Nanobody variants against the Smr domain of MutS2

The target is the Smr domain of endonuclease MutS2 from Streptococcus thermophilus: LDLRGKRYEEAMQELDAFIDQALLNNMSQVEIIHGIGTGVIRDAVTKYLRRHRHVKNFEYAPQSAGGSGCTIATLG

The starting nanobody, numbered sequentially rather than by an antibody scheme, is: QVQLQESGGGLVQAGGSLRLSCAASGSLSSVTILGWYRQAPGKQRELVAVIFNGLRAYADSVKGRFTISRDNAKNTVYLQMDSLRPEDTAVYYCNAPHLFNTEIQYWGQGTQVTVSS

Structure prediction before any mutation:
């Protein structure tokens, strides 16, 4: 049973809902632990954040905090 | 159907640290966020930090100083509070909103954190 397609869609829906809740509550920083894996989820997260009008910037976490397996986004 | 119990509050000097715990029991939905609110005297309740799976978010006032984490085996959420300031003084509440319907929420009784200068 290959659930990657379903899990991917659910993960992106959950990310979008989580960002909406963070914005509604005036939160300014979101940490997204996505792992490195094959890069599919990481690339999807990057694409989503790049086009989101309320994401001011984002970058990978420092190596001590997860490195390229974790993206830190600033909301505004 | 969800019960939340906070612990770990207390009195601490500015610059100090505390770790709050929130034990969650009952039937947690797969889309339940866990998090912490705080309310200082005379202030509106504010959301401090939330965690949902691999997603975490923080209020600007605490980013870099507070860290939220979860132990899935114990169904317990922690708030590590470092570099505490007097303005962090508040009652801290554990909270469990539904990710897609914010009107569905569960609350703990709260734990007092007091930071003296």
């Amino acid at each position: 049973l290959d659930l990657r397609g379903k899990r991917y869609e659910e993960a992106m829906q959950e990310l979008d809902a989580f960002i909406d809740q963070a914005l509604l509550n005036n939160m300014s920083q979101v940490e997204i632990i996505h792992g490195i894996g094959t890069g599919v989820i990481r690339d999807a997260v990057t694409k989503y954040l790049r086009r989101h009008r309320h994401v001011k910037n984002f970058e990978y976490a420092p190596q001590s905090a997860g490195g390229s397996g974790c993206t830190i986004a600033t909301l505004g | 159907q969800v019960q939340l119990q906070e612990s770990g509050g207390g009195l601490v000097q500015a610059g100090g640290s505390l770790r709050l715990s929130c034990a969650a029991s009952g039937s947690l939905s797969s889309v339940t966020i866990l998090g912490w609110y705080r309310q200082a005297p005379g202030k509106q309740r504010e959301l401090v930090a939330v965690i949902f799976n691999g997603l975490r978010a923080y209020a600007d006032s605490v980013k870099g100083r507070f860290t939220i984490s979860r132990d899935n085996a114990k169904n317990t959420v922690y708030l590590q509070m470092d570099s505490l300031r007097p303005e962090d003084t508040a009652v801290y509440y554990c909270n469990a909103p539904h990710l897609f319907n914010t009107e569905i929420q569960y609350w703990g009784q709260g734990t007092q954190v007091t930071v003296s200068s």

Every structure and outcome here is a computed prediction, and no binding has been measured.

Q: The reference, meaning the best design so far, is initially the starting nanobody. Its E103, in CDR3, has no steady target contact. Is the E103->R variant predicted to bind better or worse?

A: Far worse. The model cannot place the variant reliably on the target. Contacts do not explain this, though reversing the charge may disturb the loop. E103 stays.

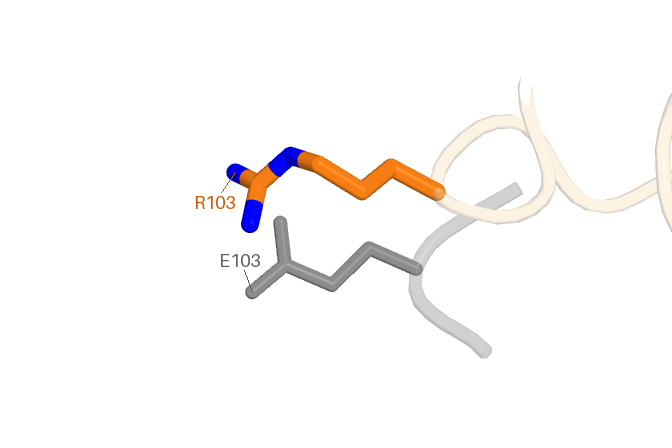
E103->R overlaid on the reference pose, with the old side chain gray, the new one orange and no target residue (otherwise blue) near enough to draw. These views use one predicted model apiece and draw its polar contacts as dashes; the text counts only contacts that most of the models share.

Q: Binder G54, in CDR2, forms a backbone-to-backbone hydrogen bond with target I33, on a strand. Would G54->S hurt the binder's modelled grip?

A: No, predicted binding holds about steady. Serine keeps the bond and adds contact with target I33, apparently to little benefit. The reference keeps glycine.

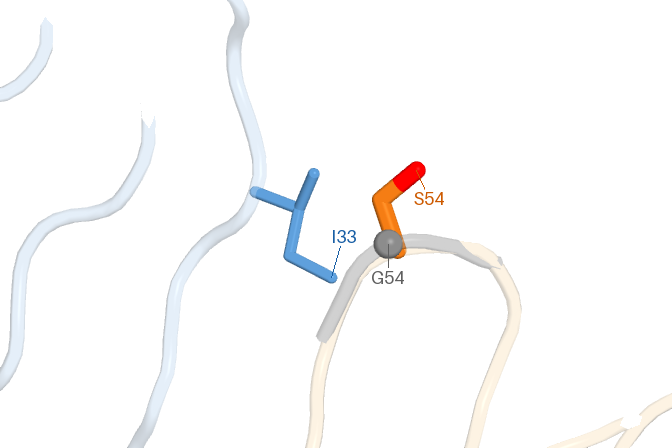
G54->S beside target I33.

Q: In CDR2, binder N53 grazes target E14, and R56 bonds backbone to backbone with target E31. Consider N53->Q + R56->S. Does it raise, lower or preserve predicted binding?

A: It lowers it greatly, and no dependable binding arrangement emerges. This variant cannot show which replacement is responsible, and neither is kept.

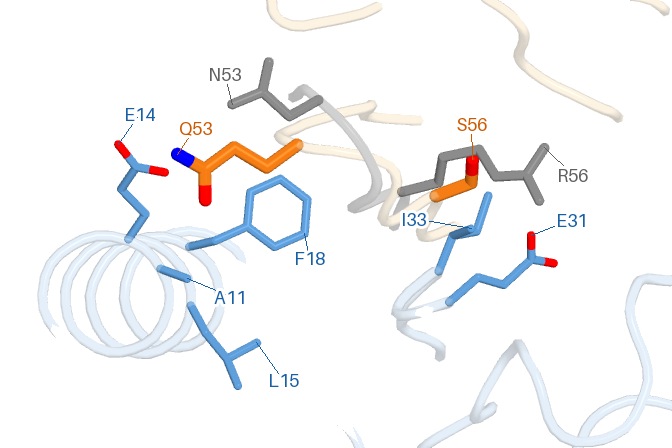
N53->Q + R56->S overlaid on the reference pose, near target E14, F18, E31 and I33.

Q: Binder I33, in CDR1, lightly brushes F18 and Q21 on the target's helix. True or false: I33->V would boost predicted affinity.

A: False; predicted affinity falls sharply, and the variant's position becomes uncertain. Valine is one carbon smaller and may leave a gap beside target F18. Isoleucine remains.

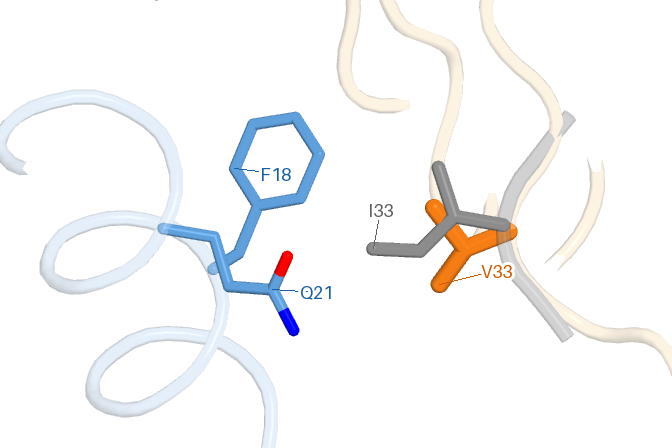
I33->V overlaid on the reference pose, facing target F18 and Q21.

Q: Binder L99, in CDR3, rests against target E14, A17 and F18, and its backbone hydrogen-bonds to target Q21. Judge the L99->I variant: does predicted binding drop?

A: Yes, steeply, with no trustworthy model of the complex. Isoleucine matches leucine in size but branches nearer the backbone, which may spoil the fit against the helix. Leucine stays.

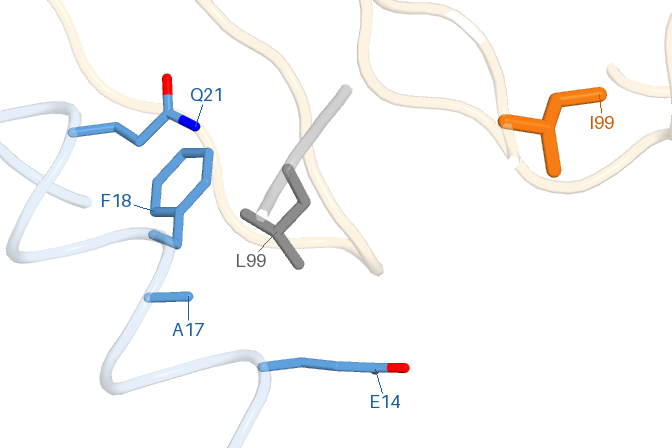
L99->I overlaid on the reference pose, against target E14, A17, F18 and Q21.

Q: Binder L55, in CDR2, nestles among target L15, F18 and I32, where helix meets strand. Is the modelled interaction likely to be reinforced by L55->F?

A: No, it is likely undermined. The ring keeps those neighbors and reaches target E14, which also gains a hydrogen bond from binder N53. Even so, phenylalanine probably fits this hydrophobic groove less comfortably than leucine, and it is dropped.

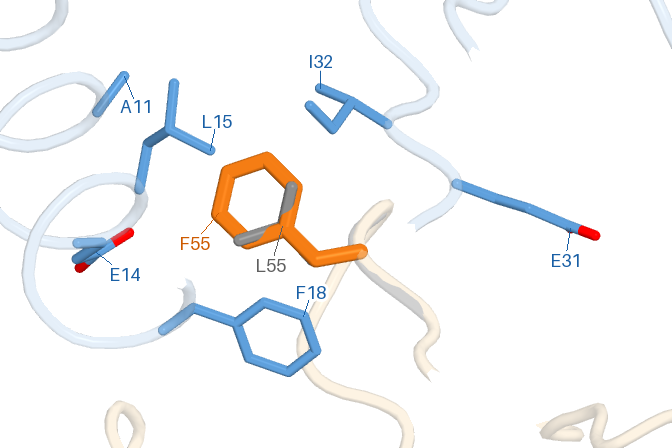
L55->F among target E14, L15, F18 and I32.

Q: Binder L99 lies along the target helix at E14, A17 and F18. Is the L99->F variant expected to bind better or worse than the reference?

A: Far worse, and it finds no convincing placement. Since isoleucine also fares badly, the site seems to need leucine's shape as well as its hydrophobicity. L99 is retained.

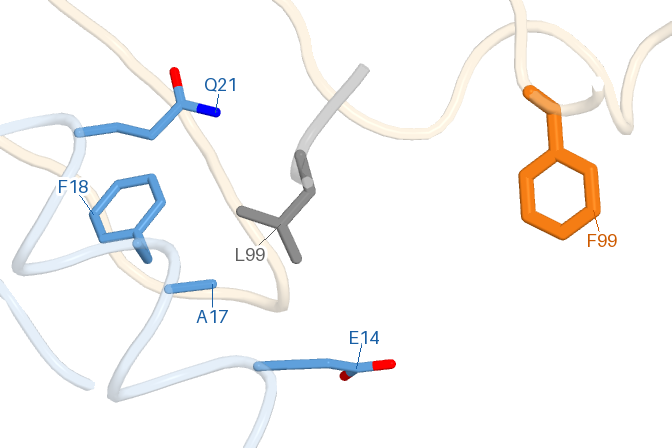
L99->F overlaid on the reference pose, beside target E14, A17, F18 and Q21.

Q: Binder L55 touches target L15, F18 and I32, while F100, in CDR3, covers target E14 and A17. Would L55->T + F100->Q hurt the predicted grip?

A: Yes, predicted binding weakens severely, leaving no reliable pose. Both replacements put polar groups where hydrophobic ones met the target, a plausible cause, but their shares are unknown. Neither is kept.

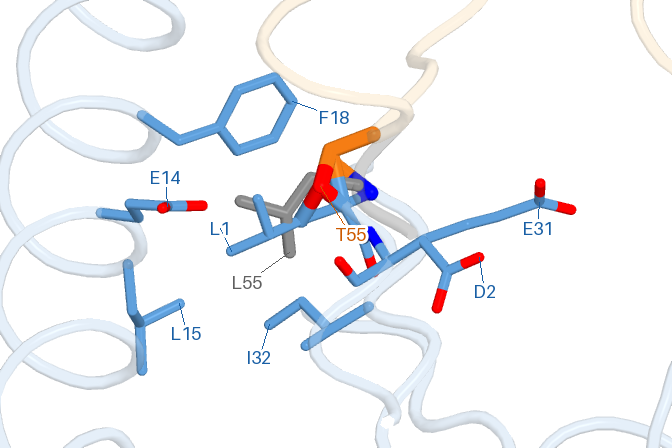
L55->T near target L15, F18 and I32.

Q: Binder R56 pairs its backbone with that of target E31. Consider R56->N alone. Does it raise, lower or preserve computed binding?

A: It lowers it greatly, and the model no longer settles on a complex. Asparagine could make the same backbone bond, so arginine's length or positive charge beside the acidic target E31 probably matters. R56 stays.

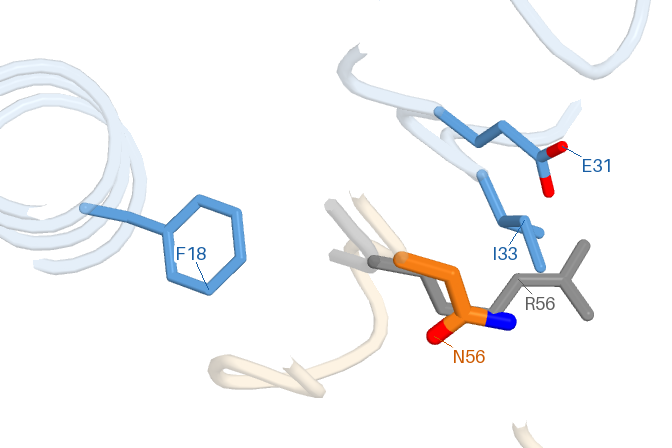
R56->N overlaid on the reference pose, near target F18, E31 and I33.

Q: Binder G54 bonds to the backbone of target I33, and L55 sits against target L15, F18 and I32. True or false: G54->Y + L55->F would boost predicted affinity.

A: False; predicted affinity plunges, and the pose becomes unreliable. L55->F alone costs less, so tyrosine appears to add to the damage, perhaps by crowding the paired backbones. Both are discarded.

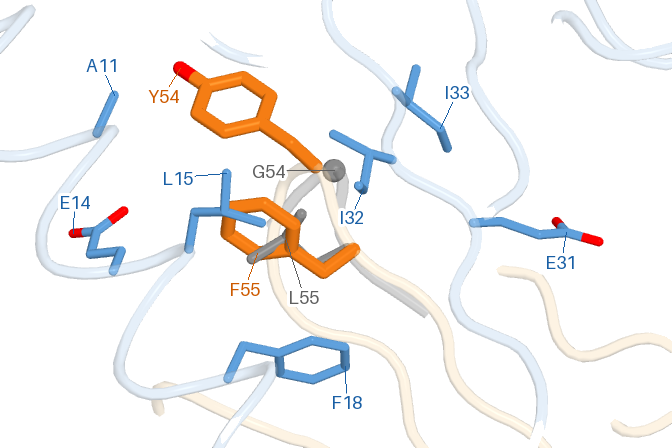
G54->Y + L55->F near target L15, F18, I32 and I33.

Q: Binder Y58, in CDR2, makes backbone-to-backbone hydrogen bonds with target S28 and Q29. Judge the Y58->S variant: does predicted binding drop?

A: Yes, by a wide margin, with no credible placement. Serine could offer the same backbone bonds, so these do not explain the loss, though a polar side chain without a ring may suit this spot poorly. The reference is unchanged.

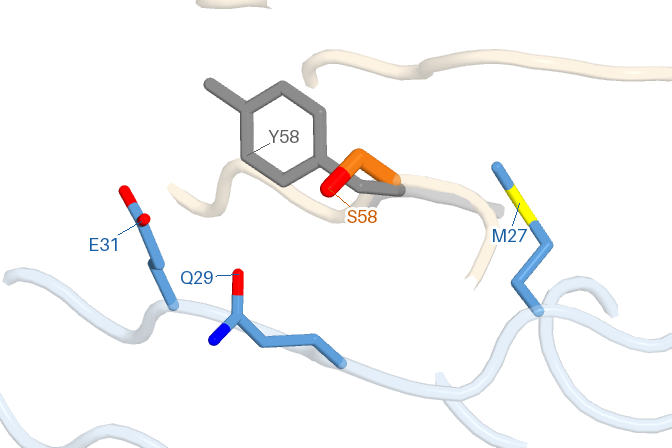
Y58->S overlaid on the reference pose, beside target M27, Q29 and E31.

Q: Binder N53 only skims target E14. Is the modelled interaction likely to be reinforced by N53->R?

A: Yes, likely reinforced. Arginine forms a salt bridge with target E14, which seems to outweigh its closeness to the like-charged target K6. This variant becomes the reference.

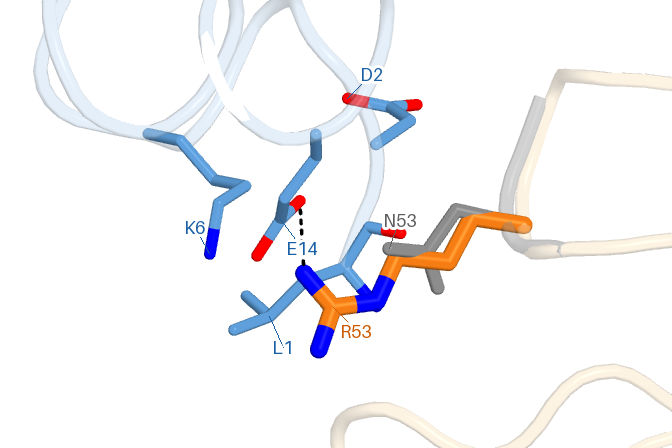
N53->R near target K6 and E14.

Q: Binder P97, in CDR3, makes no lasting contact with the target. Is the P97->A variant predicted to bind better or worse than the reference?

A: Better. Alanine makes no steady contact either, so the gain is probably indirect. Removing proline's backbone constraint may let the loop present L99 and F100 more favorably. A97 joins R53 in the reference.

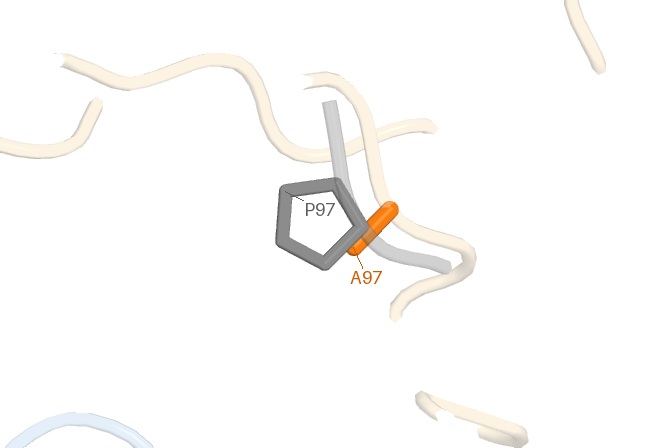
P97->A, with no target residue near enough to draw.

Q: In this reference, binder Y58 bonds to the backbones of target S28 and Q29 and leans on target E31. Would Y58->A hurt the predicted grip?

A: No, predicted binding stays roughly level. Alanine only brushes target M27 and Q29, but binder V50 now meets target M27, and binder D60 and K63 gain hydrogen bonds to target S28, possibly compensating. The contrast with serine could reflect alanine's nonpolar character or the changed reference. Tyrosine stays.

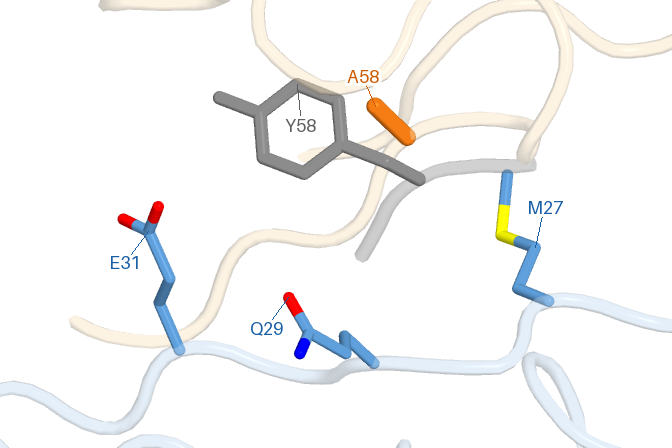
Y58->A beside target M27, Q29 and E31.

Q: In CDR2, binder F52 lies against target E14 and F18, and A59 grazes target M27 and S28. Consider F52->D + A59->L. Does it raise, lower or preserve predicted binding?

A: It lowers it greatly. Aspartate keeps both neighbors and reaches target L1 and the backbone of D2, but brings a negative charge close to target E14. Leucine only skims target N25, N26 and M27, and binder Y58 loses its backbone bonds. Repulsion and disrupted strand pairing may both contribute, though neither replacement is isolated. Both are dropped.

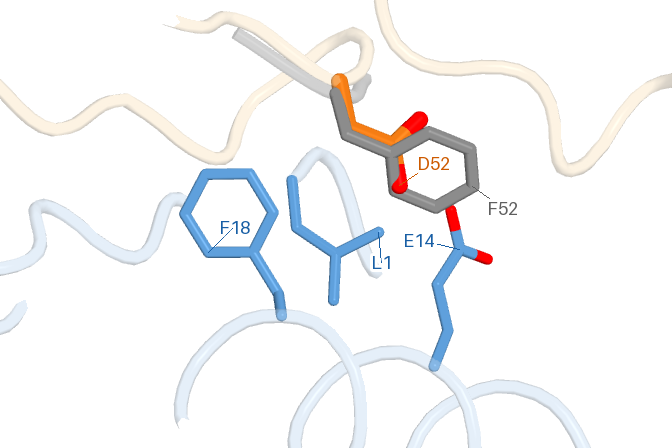
F52->D near target L1, E14 and F18.

Q: Binder I33 now touches target F18, while Y58 bonds to the backbones of target S28 and Q29 and contacts target E31. True or false: I33->L + Y58->F would boost predicted affinity.

A: True, predicted affinity goes up. Leucine contacts both target F18 and Q21, and phenylalanine keeps tyrosine's contacts without a hydroxyl, although binder A57 loses touch with target V30. A closer fit to the helix could explain the gain, but the credit belongs to the pair. Both enter the reference.

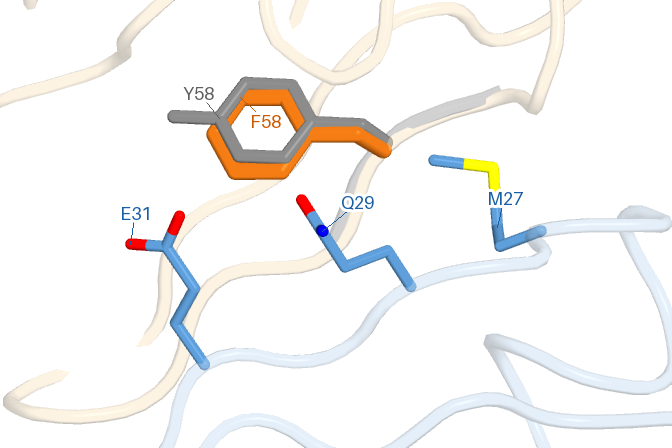
Y58->F beside target M27, Q29 and E31.

Q: Binder G54 pairs with the backbone of target I33, while F58 pairs with target S28 and Q29 and rests on target E31. Judge the G54->V + F58->Q variant: does predicted binding drop?

A: Yes, it drops. Valine keeps the backbone bond and adds contact with target I33, and binder R56 gains a salt bridge to target E31. Glutamine, however, only grazes target M27 and E31, and the backbone bonds at 58 disappear. Looser pairing may contribute, but the two replacements are not separated. Neither is kept.

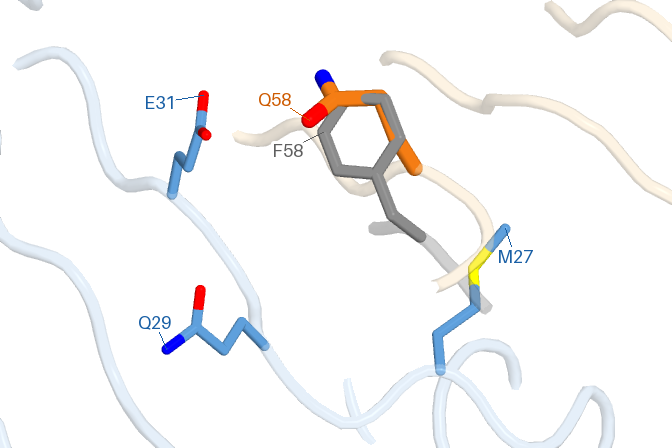
F58->Q beside target M27, Q29 and E31.

The best design overall carries I33->L + N53->R + Y58->F + P97->A and is predicted, with a confidently modelled interface, to bind far better than the start: QVQLQESGGGLVQAGGSLRLSCAASGSLSSVTLLGWYRQAPGKQRELVAVIFRGLRAFADSVKGRFTISRDNAKNTVYLQMDSLRPEDTAVYYCNAAHLFNTEIQYWGQGTQVTVSS

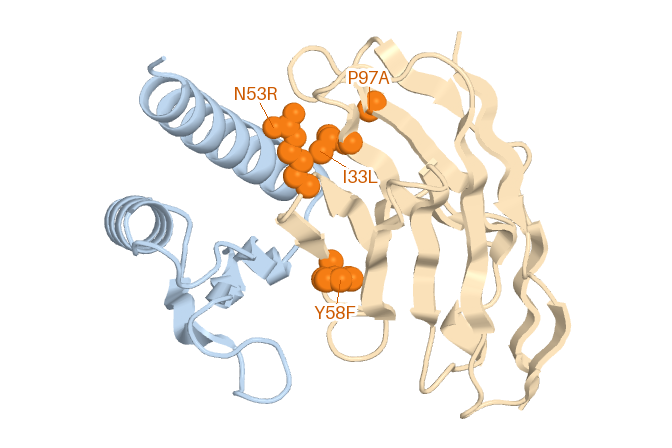
The final complex, with the target pale blue, the binder pale orange and the side chains that differ from the start as orange spheres.

The predictions favor a binder that covers the target helix around F18 with well-fitted hydrophobic side chains. Binder L33, V50, F52, L55, A57 and L99 all meet that residue, F100 covers target E14 and A17, and framework L47 rests on target N25 and M27. Leucine is the favored choice at 55 and 99, and it accompanies a gain at 33.

They also favor pairing CDR2 with the target strand from S28 to I33, through the backbones of binder residues 54, 56 and 58, with D60 and K63 assisting. Glycine or serine suits 54. The best design has phenylalanine at 58, although alanine is tolerated once R53 and A97 are present. Arginine is favored at 53 and 56, facing target E14 and E31, and alanine is preferred to proline at 97.

The models argue against valine at binder position 33, phenylalanine at 55 or 99, isoleucine at 99, asparagine at 56, serine at 58 and arginine at 103. Bulk at 54, an acid at 52 and polar replacements at 55 and 100 look risky too, though they appear only in combinations. Extra contacts alone do not ensure better predicted binding to this target.